Scientist: The target is the bacterial ferric uptake regulation protein: MQMKQQVKERFNHFLSRKHLKTTLQRNLVVDAMVELGRHTHVDELYLLLRAKYPYIGHATVYRSLRLLAESGLAREIYLGDGITRYELARQGERHDYLVCSDCGTVTEFENSSVEKEQLRLAHNLGFAIETLKIELKGLCRHCQVRHSNTN

The starting binder is this minibinder: SEEEEEEEYEEYIKELEELMKQYPGLVIRIQIGDDSMAIFLSDDGVVVIPGQPLSKKTQIQFAKIAVLALEAVLEMMK

A model of the two together, with the target as the first chain:
């Protein structure tokens, strides 16, 4: 009830604001993401869900993950292998991210050189452990491809 | 020296301009505690908006972080 309900309430609120319906299948995707507790690809999540709910569709899982990312409740994780993965956003842990100006998807990035320099600057400015945040607002990979392929 | 700092800063700004041309419309915001900087590309080049007065040494550090972050994101996007 606790974490799953909180995420579902936030997601359903987001869907309502976008004039989209709350569905059982969309809520099952949320439940699975909370239970998994790690990043996952669409295909992996689909297979996990289908084992328990045979009626769930692959397209529904994909669209639900995209909507979760658009809402800010999930983030895209890219590990350099060409596969986009998703993970529920954890509040207060990571502040380095790209926000898509078109779809609103939040994608976190990690780089040890960036982290080192953020910490060095924080130290030089006299801040201990406080807000360290880099936000890049621009087009995500998906929207860049879409814009390149359309006139 | 102040001359060396000015040259180092301008080198990072030039690098940012080249990188940001690869990502049109990008806005970079960096916040460290209460200090912040926003960076974007205009028709006239890179625009830097500090949230508060910053020494040149601090501006260099922010610019370096911006370069590193943008390089990381561009690599991620390949």

Colleague: Every structure and binding effect we discuss is inferred by computation rather than observed.

Scientist: Is V27I likely to make the binder stickier toward the target?

Colleague: No, likely unchanged, so we keep the starting design. The binder's Val27 sits in a strand and forms a backbone hydrogen bond with the target's Lys137. Isoleucine keeps that bond, and its extra carbon finds no new contact.

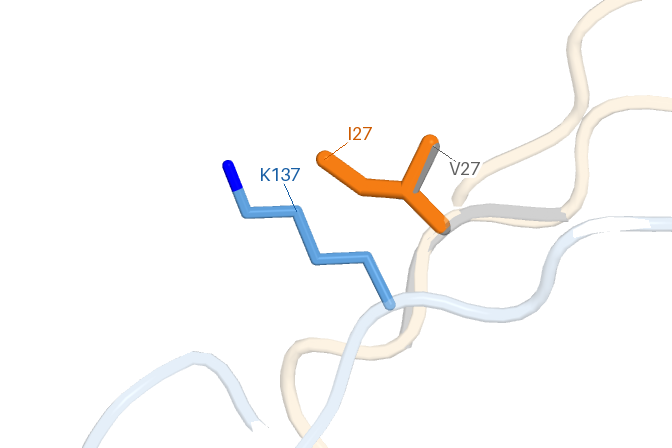
V27I beside the target's Lys137, with the old side chain gray, the new one orange and target residues blue. In every panel, a dashed line is a polar contact in that particular model; the text follows the consensus of the predictions, so the two can differ.

Scientist: Weaker or stronger: the binder with F62W?

Colleague: Weaker, by prediction. Phe62, in the binder's second helix, rests against the target's Leu121. With tryptophan the complex cannot be placed reliably, perhaps because the double ring is too bulky there.

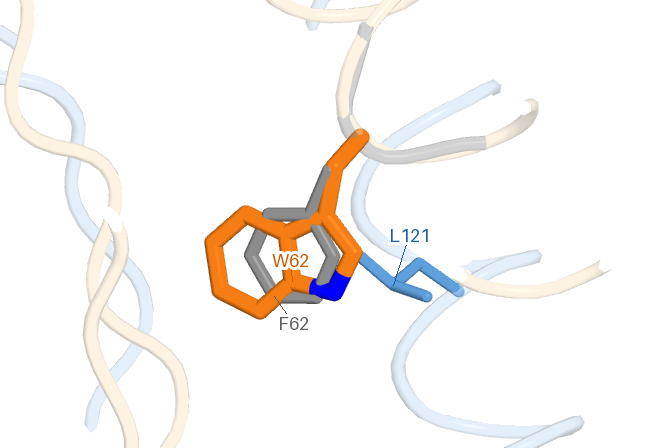
F62W with the target's Leu121.

Scientist: Do R29K and G33Y together leave binding intact?

Colleague: No, they are predicted to impair it. The binder's Arg29 makes a backbone hydrogen bond and a salt bridge with the target's Glu135, while its loop residue Gly33 bonds to the backbone of the target's Thr131. The variant's pose is uncertain. Lysine has less reach and tyrosine restricts the backbone more than glycine, so either could be responsible.

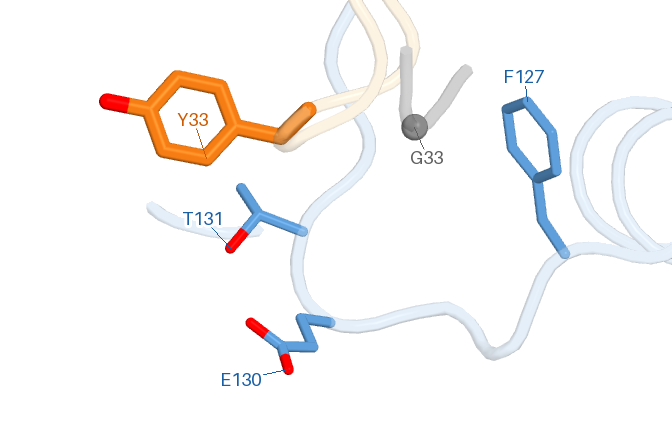
G33Y near the target's Phe127, Glu130 and Thr131.

Scientist: Suppose V27W and G33E were present. Would this become a poorer binder?

Colleague: Yes, a poorer one is expected, with no dependable pose. Both positions originally hydrogen-bond to the target's backbone, at Lys137 and Thr131. Losing glycine is a plausible cause again, but the large tryptophan could also disturb the strand pairing.

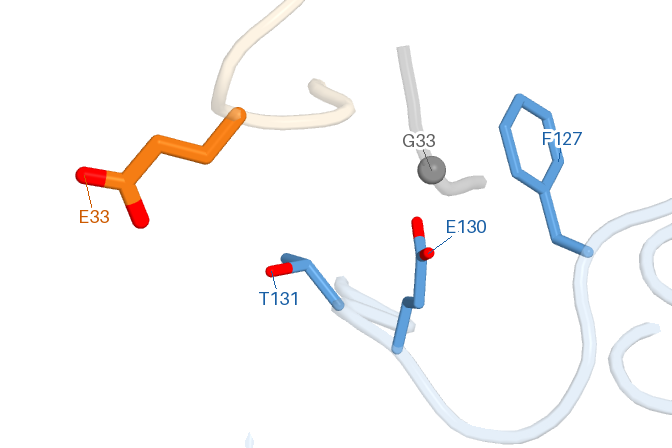
G33E laid onto the earlier pose, near the target's Phe127, Glu130 and Thr131.

Scientist: Is F62Y likely to make the binder stickier?

Colleague: Yes, likely stickier, and this becomes the current lead. Tyrosine lies against the target's Leu121 just as phenylalanine does. Alongside the tryptophan result, that suggests a single ring suits the space, though the contacts don't show why the hydroxyl helps.

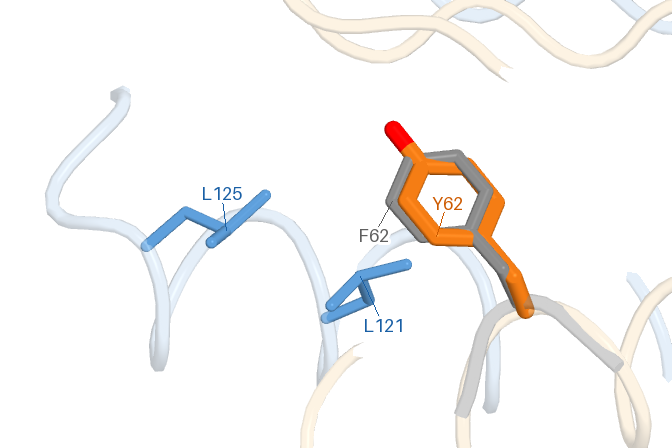
F62Y with the target's Leu121 and Leu125.

Scientist: Weaker or stronger with L26W and I32Y?

Colleague: Predicted weaker. The binder's Leu26 touches the target's Leu136, and its Ile32 nestles among the target's Gln118, Leu121, Ala122, Leu125 and Leu132. No trustworthy arrangement emerges with the two aromatics. Either might crowd a site that a smaller aliphatic side chain already fills.

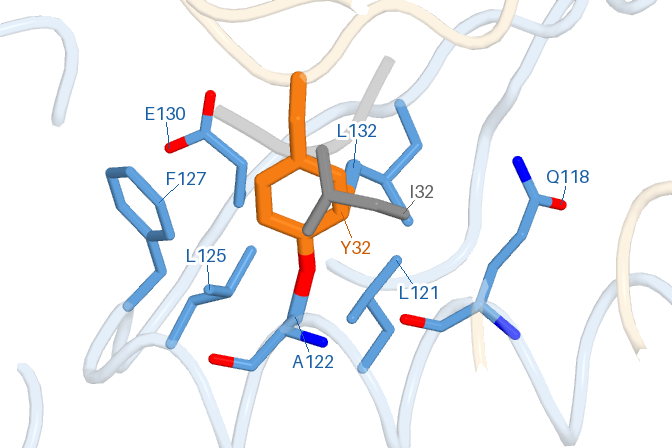
I32Y among target residues including Leu121, Ala122, Leu125 and Leu132.

Scientist: Does T58M leave binding intact?

Colleague: No, it impairs modelled binding. Thr58, in the binder's second helix, only grazes the target's Leu121 and Leu125. Methionine could in principle reach further toward those leucines, but the docking becomes uncertain, and the contacts offer no explanation.

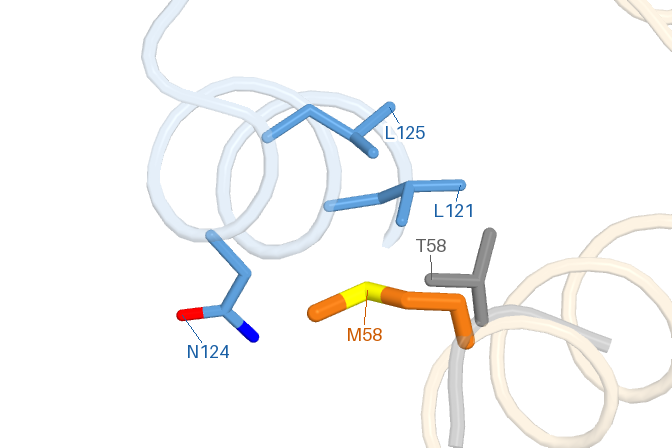
T58M near the target's Leu121, Asn124 and Leu125.

Scientist: Suppose the next step brings A69V. A poorer binder?

Colleague: Yes, predicted to be poorer, and without a clear pose. The binder's Ala69 sits against the target's Phe109 and Ile134. If even alanine reaches both, there may be no room for valine's two extra methyl groups.

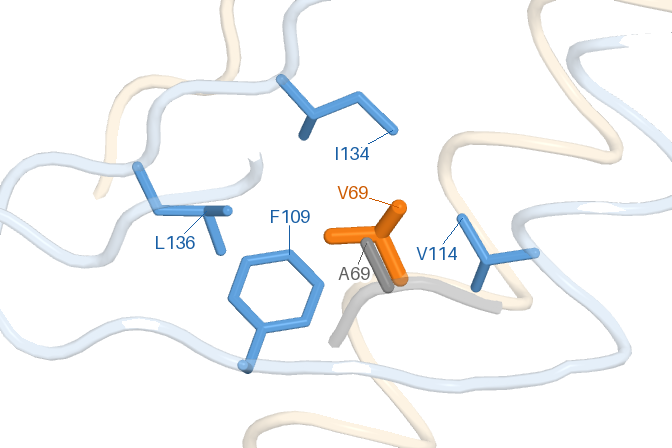
A69V facing the target's Phe109, Val114, Ile134 and Leu136.

Scientist: Is I32M likely to make it stickier?

Colleague: No, likely less sticky. This replacement tests the binder's Ile32 alone, in its pocket around the target's Leu121, Ala122 and Leu132. Methionine is also hydrophobic, yet gives no reliable pose. I infer that isoleucine's compact, branched shape matters, along with its preference for strands.

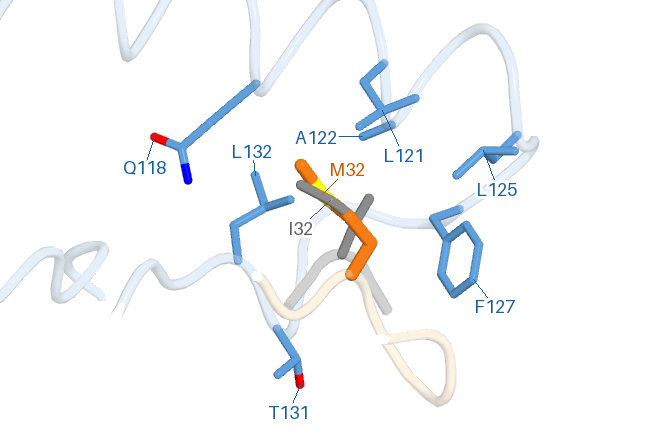
I32M among target residues including Leu121, Ala122, Leu125 and Leu132.

Scientist: Weaker or stronger with Y23R and I30Y?

Colleague: Much weaker, the prediction says. In the current lead, the binder's Tyr23 just brushes the target's Gln144, while its Ile30 presses on the target's Ile134. The variant's placement is unresolved. Tyrosine may be too large for that strand contact, but I can't separate its effect from the arginine's.

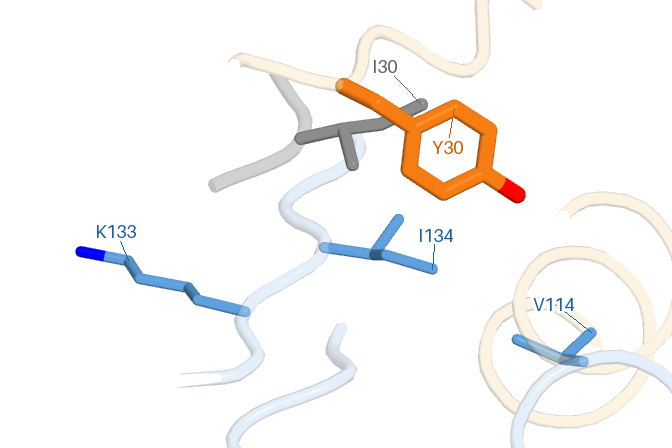
I30Y laid onto the earlier pose, near the target's Val114, Lys133 and Ile134.

Scientist: Do I32L and L68A leave binding intact?

Colleague: No, they severely impair predicted binding and leave the pose in doubt. Leucine moves the branch point of the binder's Ile32 in the pocket by the target's Leu121. Alanine shortens the binder's Leu68, which lies across the target's Ser113 and Glu117. Both strand and helix could lose their fit, in unknown proportions.

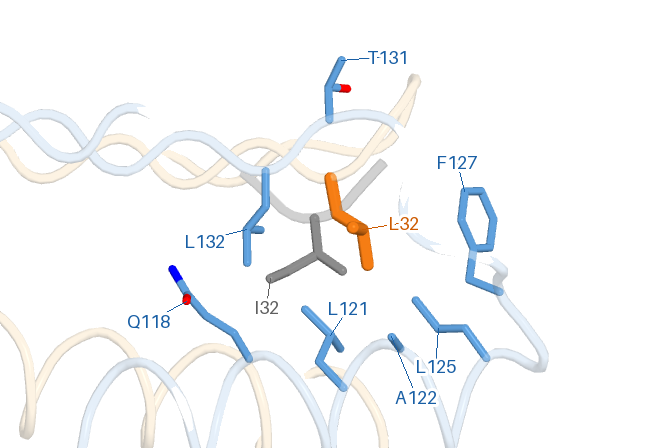
I32L among target residues including Leu121, Ala122, Leu125 and Leu132.

Scientist: Suppose D34W were present. Would it bind more poorly?

Colleague: No, it is expected to be about as good as before, and the current lead stays. The binder's loop residue 34 touches the target's Phe127 as either aspartate or tryptophan. There seems to be room for bulk, but little reward.

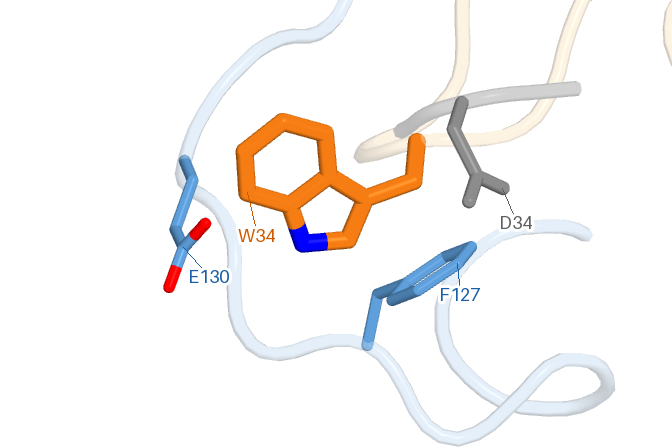
D34W near the target's Phe127 and Glu130.

Scientist: Are R29V and I30Y likely to make it stickier?

Colleague: No, likely far less sticky, with no credible pose. These strand neighbours in the current lead provide a backbone hydrogen bond to the target's Glu135 and packing against its Ile134. Both pairs containing I30Y fare very badly, which casts suspicion on that tyrosine without isolating it.

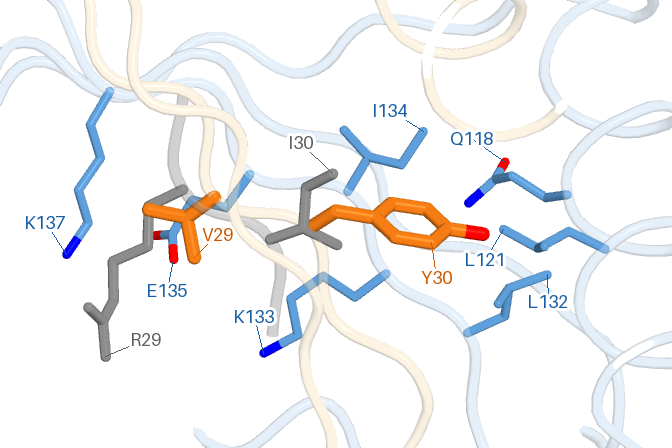
I30Y and R29V near target residues including Lys133, Ile134 and Glu135.

Scientist: Weaker or stronger with A72V?

Colleague: Stronger, as computed, so it joins F62Y in the current lead. Like alanine, valine at this helix position meets the target's Phe109 and Asn111, presumably filling the space better. The binder's Ile28 also gains contact with the target's Leu136, and its Met76 with the target's Leu98. Position 72 apparently has room that position 69, one turn away, lacks.

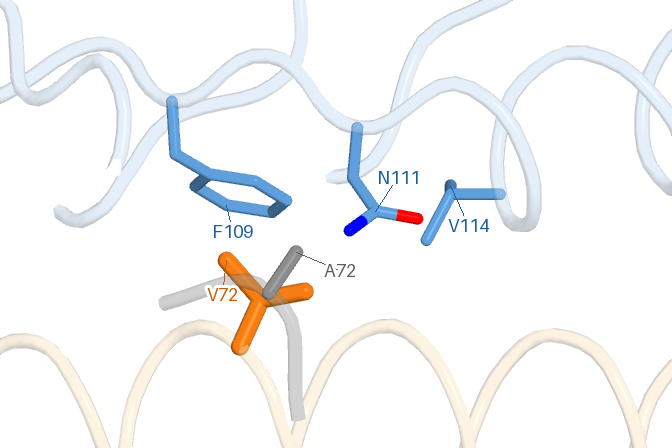
A72V with the target's Phe109, Asn111 and Val114.

Scientist: Do Y23W and V72M leave binding intact?

Colleague: Yes, essentially untouched in the prediction, and neither is carried forward. In the current lead, the binder's Tyr23 contacts the target's Leu98, Gly138 and Leu139, and hydrogen-bonds to the Leu139 backbone. Tryptophan keeps all that and adds the target's Leu136, while methionine adds its Glu110. But the binder's Met76 loses the target's Leu98 and Thr107, so gains and losses may cancel.

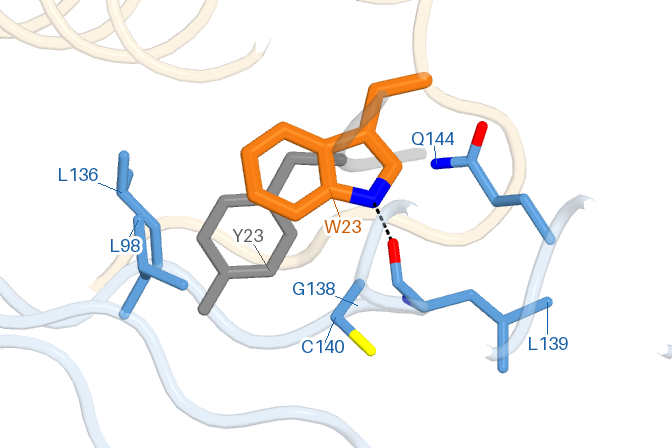
Y23W near target residues including Leu98, Leu136, Gly138 and Leu139.

Scientist: Suppose L26E were present. A poorer binder?

Colleague: Yes, a poorer one is predicted. The binder's residue 26 trades hydrophobic contact with the target's Leu136 for a backbone hydrogen bond with its Lys137. The binder's Pro24 now bonds to the target's Leu139 backbone and touches its Gln144, while Tyr23 loses its hold on Leu139. The rearranged loop apparently cannot make up for the lost packing.

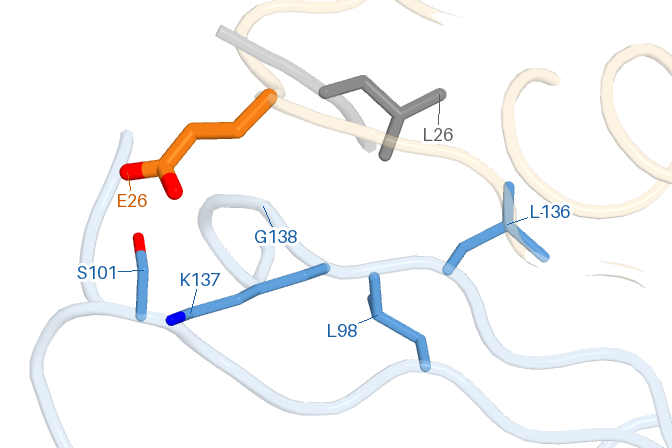
L26E near the target's Leu98, Leu136, Lys137 and Gly138.

Scientist: Are R29D and I65P likely to make it stickier?

Colleague: No, likely much less sticky, and the pose is unreliable. Aspartate puts a negative charge where the binder's Arg29 forms a salt bridge with the target's Glu135. Proline tends to break helices, and here it replaces the binder's Ile65, which contacts the target's Glu117, Gln118, Leu121 and Ile134. Either could do the damage.

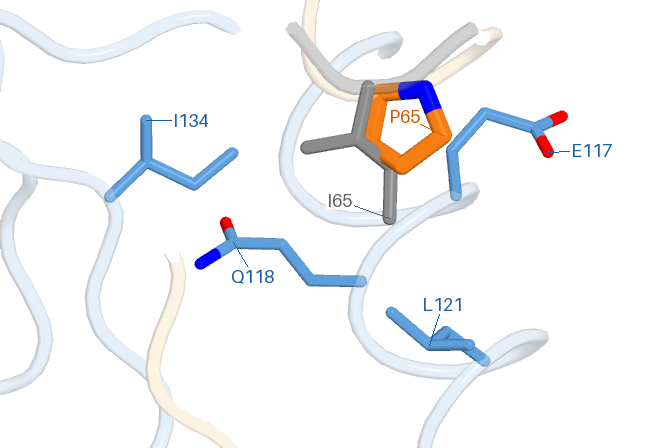
I65P facing the target's Glu117, Gln118, Leu121 and Ile134.

Scientist: Weaker or stronger with Y23V?

Colleague: Weaker, as modelled. Valine only skims the target's Leu139 and Gln144, giving up tyrosine's packing and its hydrogen bond to Leu139. The binder's Leu68 and Met76 also lose the target's Ser113 and Leu98, respectively. Since tryptophan keeps the local contacts, this position seems to want a large ring that can donate a hydrogen bond.

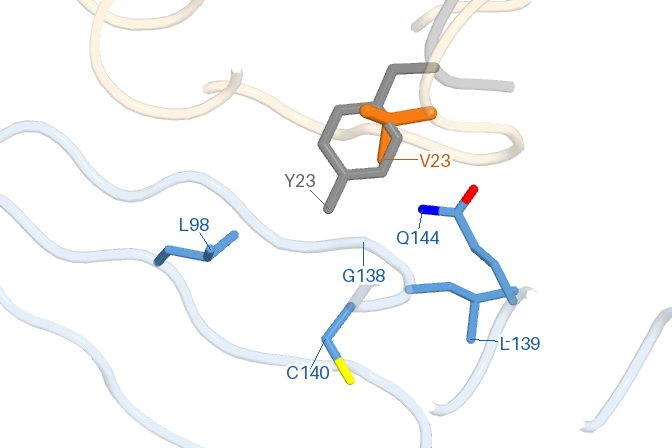
Y23V near target residues including Leu98, Gly138, Leu139 and Gln144.

Scientist: Do D34P and L70V leave binding intact?

Colleague: Yes, and they improve predicted binding, so both enter the current lead. Proline keeps the binder loop against the target's Phe127, and valine, like leucine, scarcely reaches the target's Leu136. The binder's Thr58 and Gln61 gain the target's Leu125 and Asn124, respectively, while its Tyr23, Ile32 and Asp35 lose Leu98, Gln118 and Leu125. Proline may stiffen the loop usefully, but neither replacement can be credited alone.

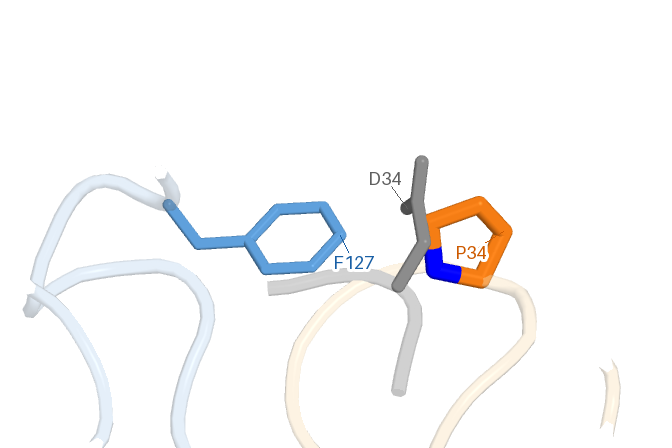
D34P against the target's Phe127.

Scientist: Which design is best overall?

Colleague: The one carrying D34P, F62Y, L70V and A72V. It is predicted to bind far better than the start, with a confidently modelled interface: SEEEEEEEYEEYIKELEELMKQYPGLVIRIQIGPDSMAIFLSDDGVVVIPGQPLSKKTQIQYAKIAVLAVEVVLEMMK

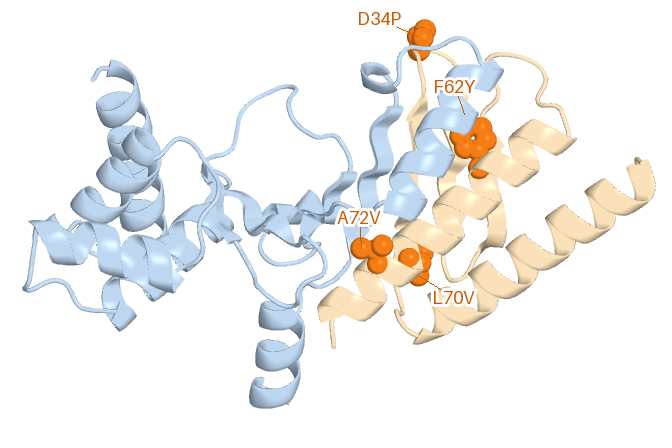
The final complex, with the target pale blue, the binder pale orange and side chains that differ from the start as orange spheres.

Scientist: What does this target want from a binder?

Colleague: The predictions favor a strand and a helix working together. Binder positions 27, 29, 31 and 33 pair with the target's backbone at Lys137, Glu135, Lys133 and Thr131. Between them, isoleucines at 28, 30 and 32 cover the target's Leu136, Ile134 and the pocket by Leu121. In the binder's loops, the predictions favor a hydrogen-bonding aromatic at 23, leucine at 26 and, tentatively, glycine at 33 and proline at 34.

Along the binder's helix, they favor tyrosine at 62 against the target's Leu121, and alanine at 69 and valine at 72 by its Phe109. The binder's Ile65, Leu68, Val73, Met76 and Met77 extend the hydrophobic face, and its Lys64 pairs with the target's Glu117.

They disfavor extra bulk at 58 and 69, tryptophan at 62, methionine at 32, glutamate at 26 and valine at 23. Tyrosine at 30, aspartate at 29 and proline at 65 also look risky, though each appears only alongside another replacement.